# Side-chain swaps in a nanobody modelled against NPr

The starting design is a 118-residue nanobody that sits against a largely helical face of the phosphocarrier protein NPr from Brenneria roseae. Nothing here was measured: all structures and binding effects come from structure prediction.

Target sequence: MLKEKITVRNKNGLHARPATILAKLSRRYQSKIELVYKDKIIKVKGIVGILSAGISGGSTLEVVCDGDDEQDAMCEIKALFASGFGEE

Starting nanobody sequence: QVQLVQSGGGLVQAGGSLRLSCAASVRLSSLARIGWYRQAPGKQRELVADIFLSGFLIYADSGKGRFTISRDNAKNTVYLQMNRLKPEDTAVYYCHAYPRSDPTVVAWGQGTQVTVSS

In silico complex, binder last:
Amino acid sequence: MLKEKITVRNKNGLHARPATILAKLSRRYQSKIELVYKDKIIKVKGIVGILSAGISGGSTLEVVCDGDDEQDAMCEIKALFASGFGEE
Amino acid sequence: QVQLVQSGGGLVQAGGSLRLSCAASVRLSSLARIGWYRQAPGKQRELVADIFLSGFLIYADSGKGRFTISRDNAKNTVYLQMNRLKPEDTAVYYCHAYPRSDPTVVAWGQGTQVTVSS
């Protein structure tokens, strides 16, 4: 199990486009992948939980990856967040 | 330190094609992702295309259906094939990469001018 704190860099937060990208990337991995935001656990392999959480730009959250491919999953998710999902 | 050396680019007429190359100083398997941004005069740098270690792809809408990102692991090189080029594709194209060892750090190539004349 890996846990890492991440800042949401893109100004509009995890709206429909970033949520879709995150869900699609996450579905490539067998690991369980979750976000922890304001003490809520959000499953990211579907977009409904991500959108319902109202994760704003500038927020800090925790990414949790647990499974055989957890290191590769965490690495690619960190790179995705670091770029702001290709947004400002 | 990851170094990225770009090649390709130049002047082409509208409707033409170009292929950009980006050679990494490390194995591509050492990168979490690699791809291209572009910056037109007076505009902010925008994403063009990315390929992740897993093969996951992101394309910006502006080049969708016209641009293809690919990689050659043996040559540590990533390519951007740009077809049906338009004057609005005129920009400096920058290769960028995020290493697996610290995917919060970005390396940039030197930039390649692409100019599409009407």

Residues are numbered sequentially along each chain, not by an antibody scheme. In CDR2, Phe52 and Phe56 cover a patch that includes the target's Ile21, Leu25 and Leu80, while Ser54 hydrogen-bonds to the target's Arg28 and Glu76. Arg33 of CDR1 and Tyr98, Arg100 and Pro103 of CDR3 line the target helix running from Asp72 to Ser83. Framework residues Gln44 and Leu47 meet the target's Glu88 and Gly86.

Each variant is built on and compared with the current lead, initially the starting design. Swapped residues always belong to the nanobody, and their contact partners to the target.

## 1. Gly55 to Ser

Gly55, in CDR2, only grazes the target's Arg28. With serine there, predicted binding is essentially unchanged, and the swap is not kept. Ser55 stays just as marginal to Arg28, suggesting room for a small side chain but little for it to do.

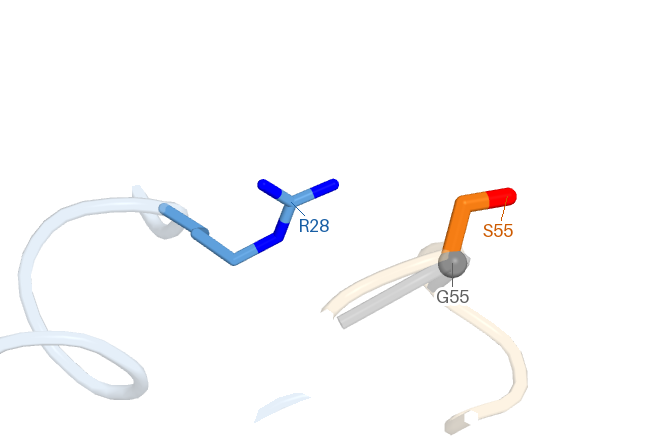
Gly55 to Ser beside the target's Arg28, with the old side chain gray, the new one orange and target residues blue. These views use one predicted model apiece and draw its polar contacts as dashes; the text counts only contacts that most of the models share.

## 2. Tyr59 to Lys, Tyr98 to Arg, Pro103 to Gly

Tyr59 brushes the target's Arg17, Tyr98 lies against Ala79, Ala82 and Ser83, and Pro103 rests on Cys75, Lys78 and Ala79. Computed binding goes down, so the lead stands. The variant has no reliable placement on the target. Losing two rings from the helix surface could explain this, although the swaps cannot be separated.

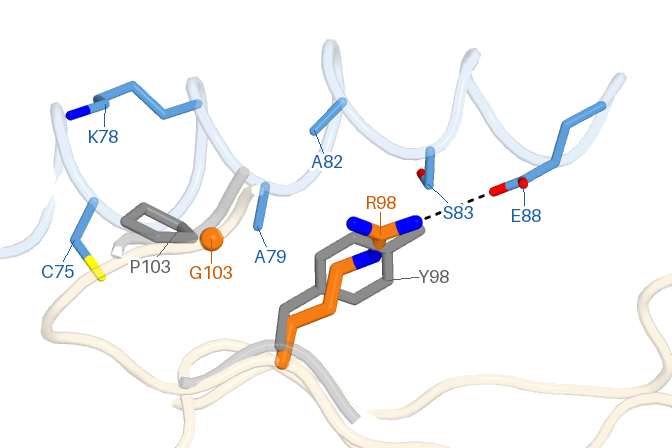
Tyr98 to Arg and Pro103 to Gly, with the target's Cys75, Lys78, Ala79, Ala82, Ser83 and Glu88.

## 3. Phe52 to Tyr, Gly55 to Pro, Ile58 to Val

Phe52 sits against the target's Leu25, Glu76 and Leu80. Gly55 is at the fringe of Arg28, and Ile58 lightly meets Arg17, Ile21 and Leu80. Predicted binding is weaker and the docking becomes uncertain, so the set is dropped. A hydroxyl may fit poorly between the target's leucines, or proline may distort CDR2.

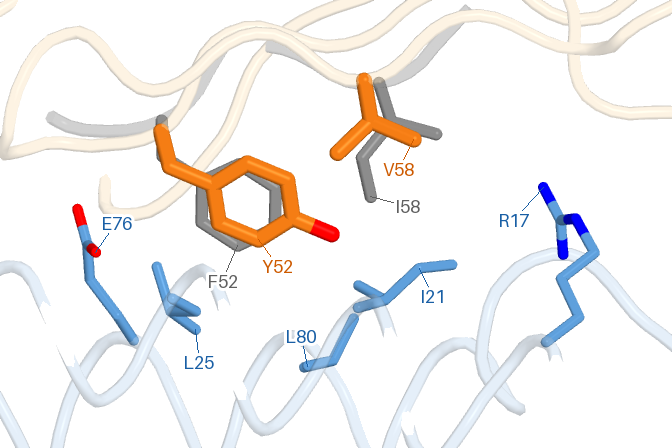
Phe52 to Tyr and Ile58 to Val, with the target's Arg17, Ile21, Leu25, Glu76 and Leu80.

## 4. Gly55 to Asp

This swap places a negative charge where glycine skims the target's Arg28. Computed binding holds about level, and the lead stays. Asp55 forms no salt bridge and remains peripheral, while the nanobody's Ala32 picks up a contact with Glu76. A nearby opposite charge apparently offers little unless the side chains engage.

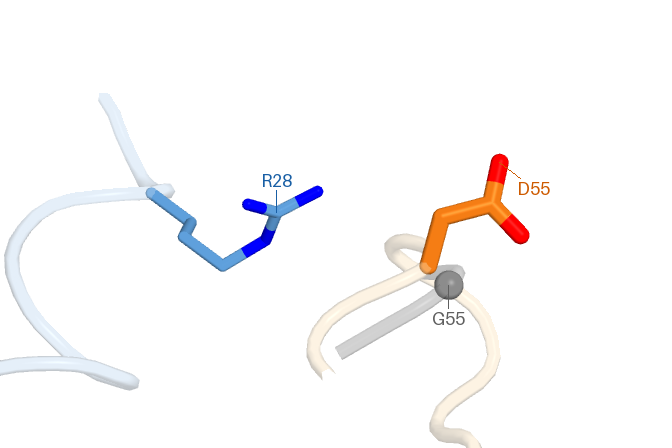
Gly55 to Asp, shown with the target's Arg28.

## 5. Tyr98 to Trp

Tyr98 of CDR3 covers the target's Ala79, Ala82 and Ser83. The swap is computed to be roughly neutral and is not adopted. Trp98 keeps Ala82 and Ser83 but gives up Ala79, so this surface seems to accept a larger ring without rewarding it.

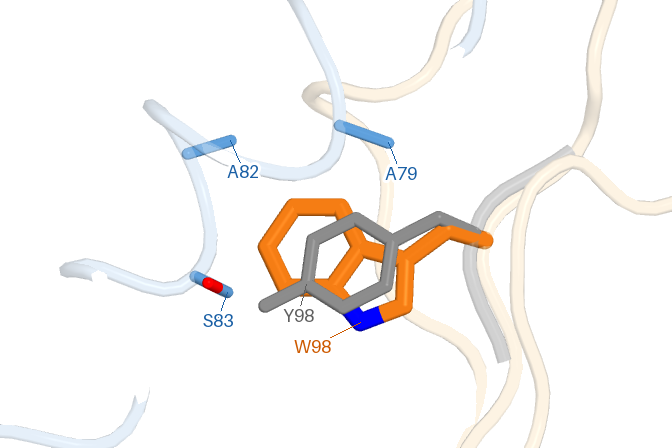
Tyr98 to Trp, with the target's Ala79, Ala82 and Ser83.

## 6. Ala32 to Phe, Leu53 to Phe, Phe56 to Trp

Ala32 touches the target's Cys75, the Leu53 backbone hydrogen-bonds to Glu76, and Phe56 spans Ile21, Lys24, Leu25 and Arg28. Computed binding goes down sharply, and the variant is discarded. No dependable complex emerges. All three side chains grow, which makes crowding a plausible cause.

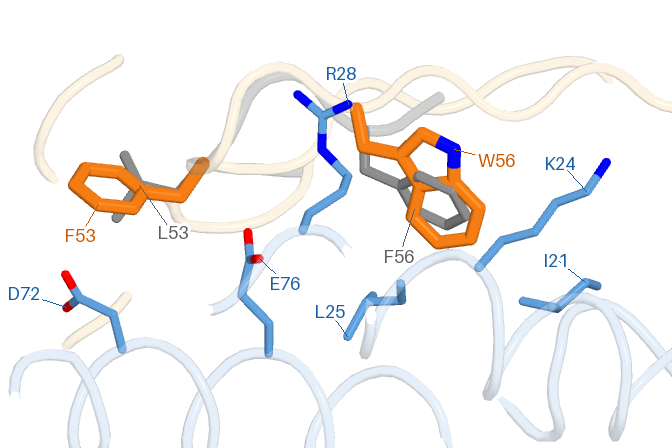
Phe56 to Trp and Leu53 to Phe, with the target's Ile21, Lys24, Leu25, Arg28, Asp72 and Glu76.

## 7. Arg33 to Asn, Tyr98 to Glu, Thr104 to Ile

Arg33 lies along the target's Ala79 and hydrogen-bonds to its backbone and to Ser83. Tyr98 covers the same stretch, and Thr104 makes glancing contact with Lys78 and Ala82. The combination is computed to be unfavorable and is not kept. Its position on the target is unresolved, but short polar side chains at 33 and 98 probably cover the helix's alanines poorly.

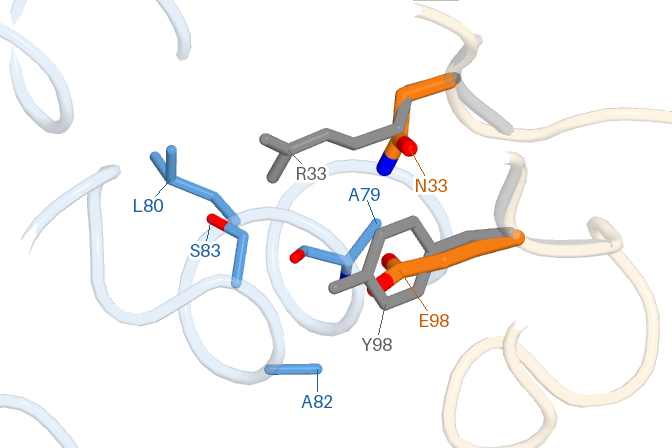
Tyr98 to Glu and Arg33 to Asn, with the target's Ala79, Leu80, Ala82 and Ser83.

## 8. Gly55 to Arg, Arg100 to Tyr, Pro103 to Val

Gly55 borders the target's Arg28. Arg100 forms a salt bridge with Asp72 and leans on Cys75, while Pro103 meets Cys75, Lys78 and Ala79. Predicted binding is much weaker, leaving the lead in place. The variant cannot be docked with confidence. Tyrosine cannot supply the salt bridge, and Arg55 may also be repelled by Arg28.

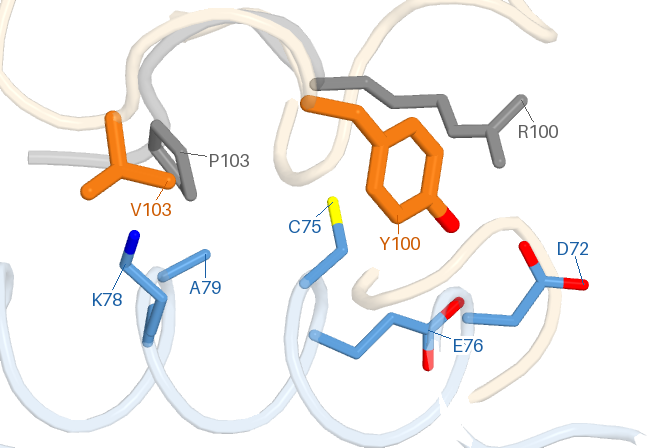
Pro103 to Val and Arg100 to Tyr, overlaid on the earlier design's pose, with the target's Asp72, Cys75, Glu76, Lys78 and Ala79.

## 9. Phe52 to Gln, Leu53 to Phe, Phe56 to Tyr

Phe52 and Phe56 flank the target's Leu25, and the Leu53 backbone bonds to Glu76. Together the swaps are computed to be strongly unfavorable, and none is retained. The binding mode is uncertain. Polar groups at 52 and 56 may be costly to bury against the hydrophobic patch, though Phe53 could contribute too.

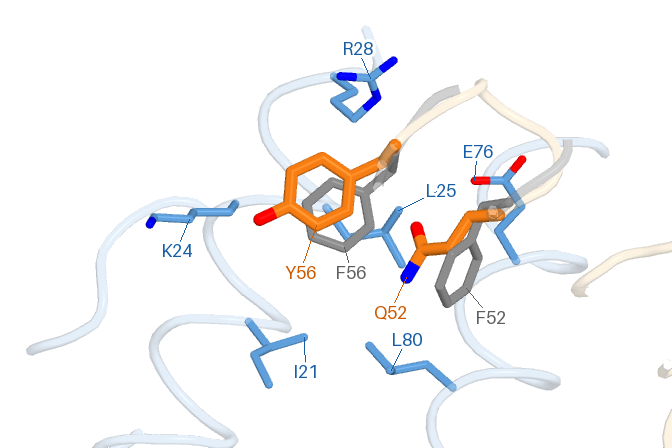
Phe56 to Tyr and Phe52 to Gln, overlaid on the earlier pose, with the target's Ile21, Lys24, Leu25, Arg28, Glu76 and Leu80.

## 10. Ala32 to Met, Phe52 to Tyr, Arg100 to Ile

Ala32 and Arg100 both touch the target's Cys75, Arg100 also pairs with Asp72, and Phe52 contacts Leu25, Glu76 and Leu80. Computed binding goes down steeply, and the lead is unchanged. No trustworthy arrangement is found. Added bulk at 32, a buried hydroxyl at 52 and the missing charge at 100 are all possible causes.

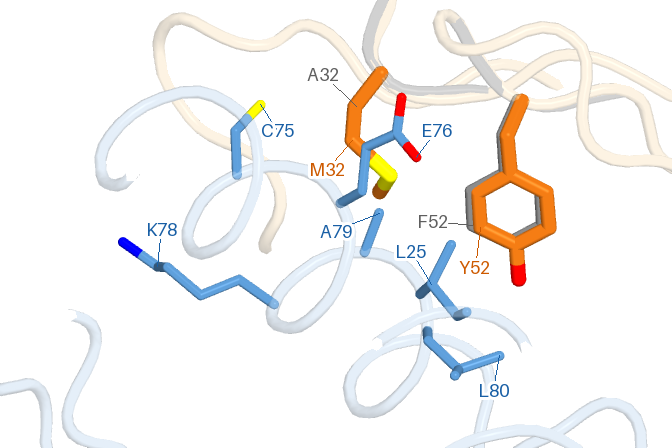
Phe52 to Tyr and Ala32 to Met, overlaid on the earlier pose, with the target's Leu25, Cys75, Glu76, Lys78, Ala79 and Leu80.

## 11. Phe52 to Leu, Ser54 to Arg

Phe52 rests on the target's Leu25, Glu76 and Leu80, and Ser54 bonds to Arg28 and Glu76 through both backbone and side chain. Predicted binding is about the same, so the pair is not carried forward.

Leu52 keeps Glu76 and Leu80 but loses Leu25. Arg54 gives up the bonds to Glu76, yet still bonds to Arg28, lies against Tyr29 and forms a salt bridge with Asp69. The nanobody's Leu53 also settles against Asp72 and Glu76. Gains and losses appear to cancel.

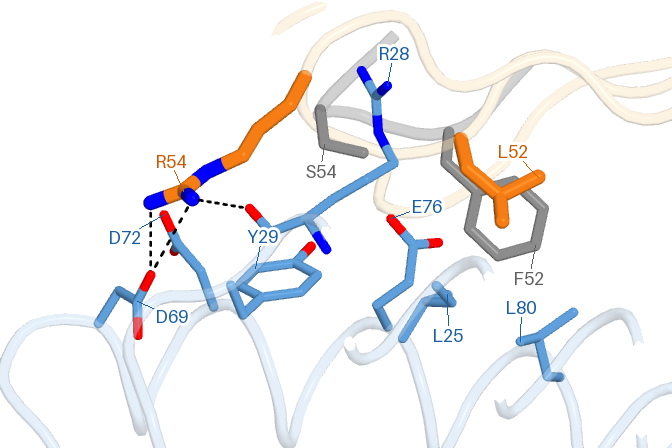
Ser54 to Arg and Phe52 to Leu, with the target's Leu25, Arg28, Tyr29, Asp69, Asp72, Glu76 and Leu80.

## 12. Ala32 to Arg

Ala32, in CDR1, sets its methyl group against the target's Cys75. With arginine, predicted binding is far weaker, and the swap is rejected. The complex loses its defined orientation. Since the phenylalanine and methionine variants also fare badly, this position probably has little room for a large side chain.

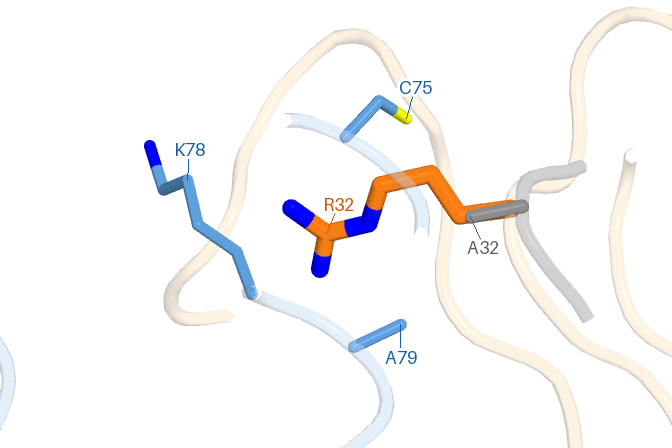
Ala32 to Arg, overlaid on the earlier pose, with the target's Cys75, Lys78 and Ala79.

## 13. Phe56 to Arg

The Phe56 ring lies across the target's Ile21, Lys24, Leu25 and Arg28. This swap is computed to be highly unfavorable and is not taken up. No reliable contacts can be assigned. Arginine likely both removes hydrophobic cover and brings a positive charge between Lys24 and Arg28.

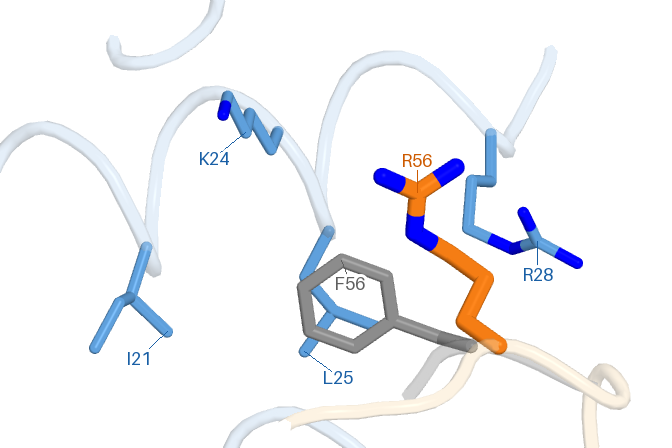
Phe56 to Arg, overlaid on the earlier pose, with the target's Ile21, Lys24, Leu25 and Arg28.

## 14. Leu53 to Asp, Phe56 to Val, Arg100 to Ile

Leu53 bonds through its backbone to the target's Glu76, Phe56 covers the patch around Leu25, and Arg100 pairs with Asp72. Computed binding goes down by a wide margin, so the lead remains. The placement is again doubtful. Asp53 would face an acidic surface, valine may be too short for the patch, and isoleucine cannot form the salt bridge.

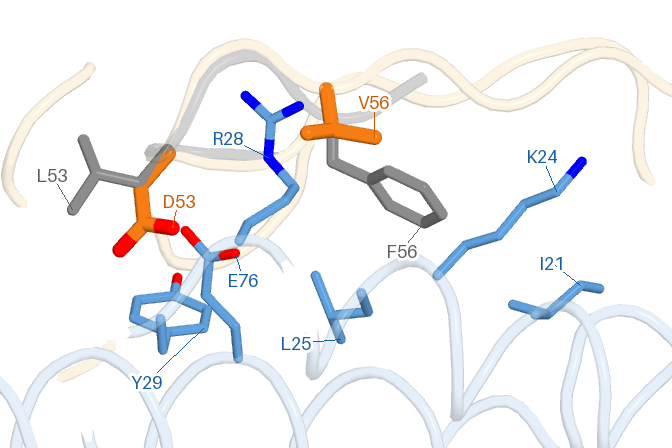
Phe56 to Val and Leu53 to Asp, overlaid on the earlier pose, with the target's Ile21, Lys24, Leu25, Arg28, Tyr29 and Glu76.

## 15. Ser54 to Gln, Arg100 to Leu, Pro103 to Phe

Ser54 links the target's Arg28 and Glu76, Arg100 reaches Asp72 and Cys75, and Pro103 sits over Cys75, Lys78 and Ala79. Predicted binding is much weaker, and the variant is set aside without a credible docking. Loss of the Asp72 salt bridge is again a suspect, though Arg100 is never swapped alone.

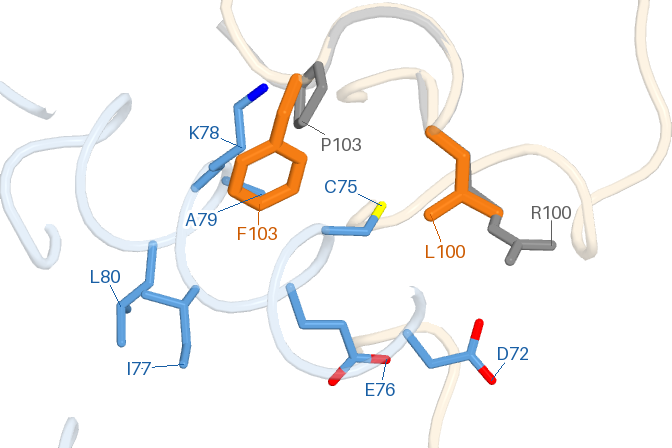
Pro103 to Phe and Arg100 to Leu, overlaid on the earlier pose, with the target's Asp72, Cys75, Glu76, Ile77, Lys78, Ala79 and Leu80.

## 16. Leu57 to Ile

Leu57, in CDR2, has no lasting contact with the target. Computed binding goes up, and this variant becomes the current lead. Ile57 makes no steady contact either, so the contacts do not explain the gain. Its beta-branched side chain might stabilize the strand next to Phe56.

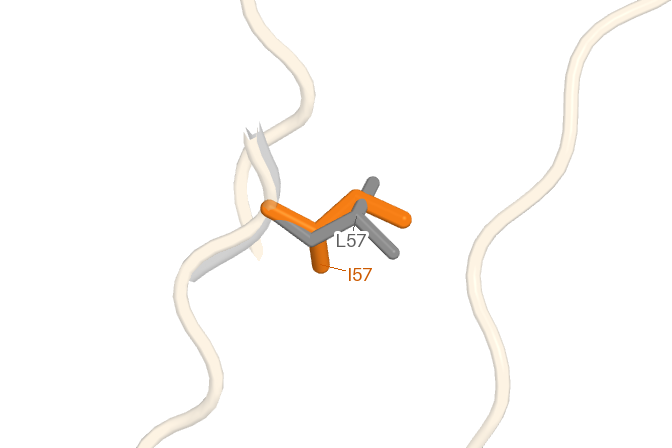
Leu57 to Ile, with no target residue near enough to be drawn.

## 17. Arg33 to Met, Leu53 to Met, Pro99 to Leu

Arg33 hydrogen-bonds to the target's Ala79 backbone and Ser83, Leu53 offers a backbone bond to Glu76, and Pro99 has no consistent target partner. Predicted binding is much stronger, and all three swaps join Ile57 in the current lead.

Met33 loses the hydrogen bonds and only brushes Ala79 and Ser83. Met53 keeps the backbone bond and adds side-chain contact with Asp72 and Glu76, while Leu99 still has no steady partner. Better packing at 53, removal of a partly buried charge at 33 or a change in CDR3 shape could each contribute.

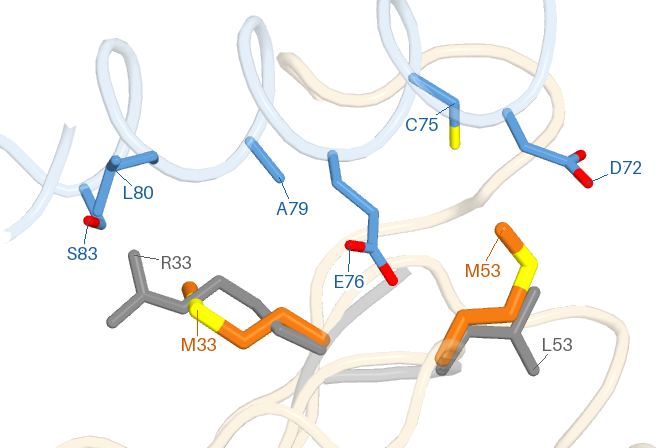
Leu53 to Met and Arg33 to Met, with the target's Asp72, Cys75, Glu76, Ala79, Leu80 and Ser83.

## 18. Phe52 to Met, Pro103 to Leu

In the current lead, Phe52 touches the target's Glu76 and Leu80, and Pro103 contacts Cys75, Lys78 and Ala79. The pair is computed to be favorable, and both swaps are kept.

Met52 adds contact with Leu25, while Leu103 retains Lys78 and Ala79 but leaves Cys75. The nanobody's Met33 now nestles against Ala79, Leu80 and Ser83. Meanwhile, Ser54 loses its side-chain bond to Arg28, Phe56 releases Ile21, and Tyr98 releases Ala79. Flexible methionines may fit more closely around Leu80, but neither swap can be credited alone.

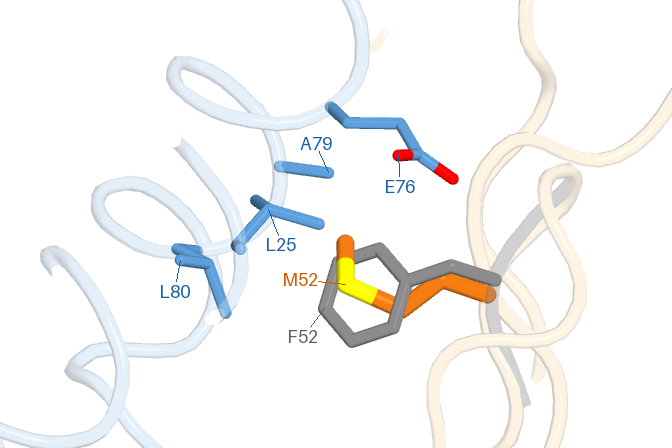
Phe52 to Met, with the target's Leu25, Glu76, Ala79 and Leu80.

## The final design and what the predictions favor

Variant 18 is the best design overall, carrying Met33, Met52, Met53, Ile57, Leu99 and Leu103. Its predicted binding is far stronger than that of the starting design, and its interface is modelled with confidence.

Final nanobody sequence: QVQLVQSGGGLVQAGGSLRLSCAASVRLSSLAMIGWYRQAPGKQRELVADIMMSGFIIYADSGKGRFTISRDNAKNTVYLQMNRLKPEDTAVYYCHAYLRSDLTVVAWGQGTQVTVSS

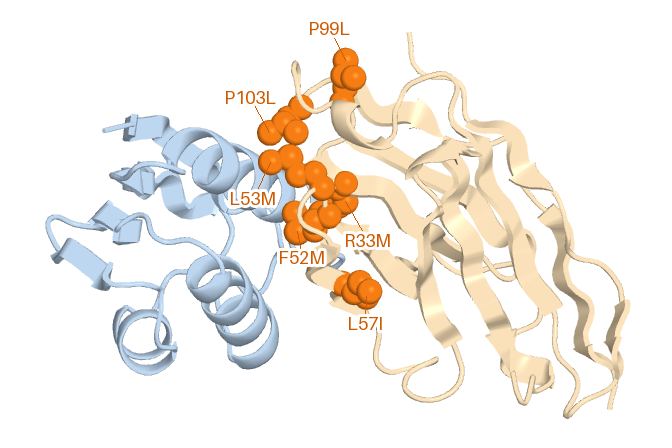
The final complex, with the target pale blue, the nanobody pale orange and side chains that differ from the start as orange spheres.

The predictions favor nonpolar cover for the target's Leu25, Ala79 and Leu80. Methionines at nanobody positions 33 and 52 and leucine at 103 provide it, with Phe56 across Lys24, Leu25 and Arg28 and Ile58 against Ile21. An aromatic residue suits position 98, where tyrosine covers Ala82 and Ser83 and bonds to the Ala82 backbone. Ile57 helps without steady target contact.

Polar anchors border this core. Arg100 pairs with the target's Asp72, Ser54 bonds to Arg28 and Glu76, and Met53 bonds to Glu76 through its backbone while lying along Asp72, Cys75 and Glu76. Serine or aspartate at 55 changes little.

The clearest things to avoid are arginine at 32 or 56, each computed to be very unfavorable alone. Evidence from combined swaps also argues against other bulky residues at 32, polar groups at 52, phenylalanine or aspartate at 53, any tested replacement for Phe56, charge at 98 and the loss of Arg100.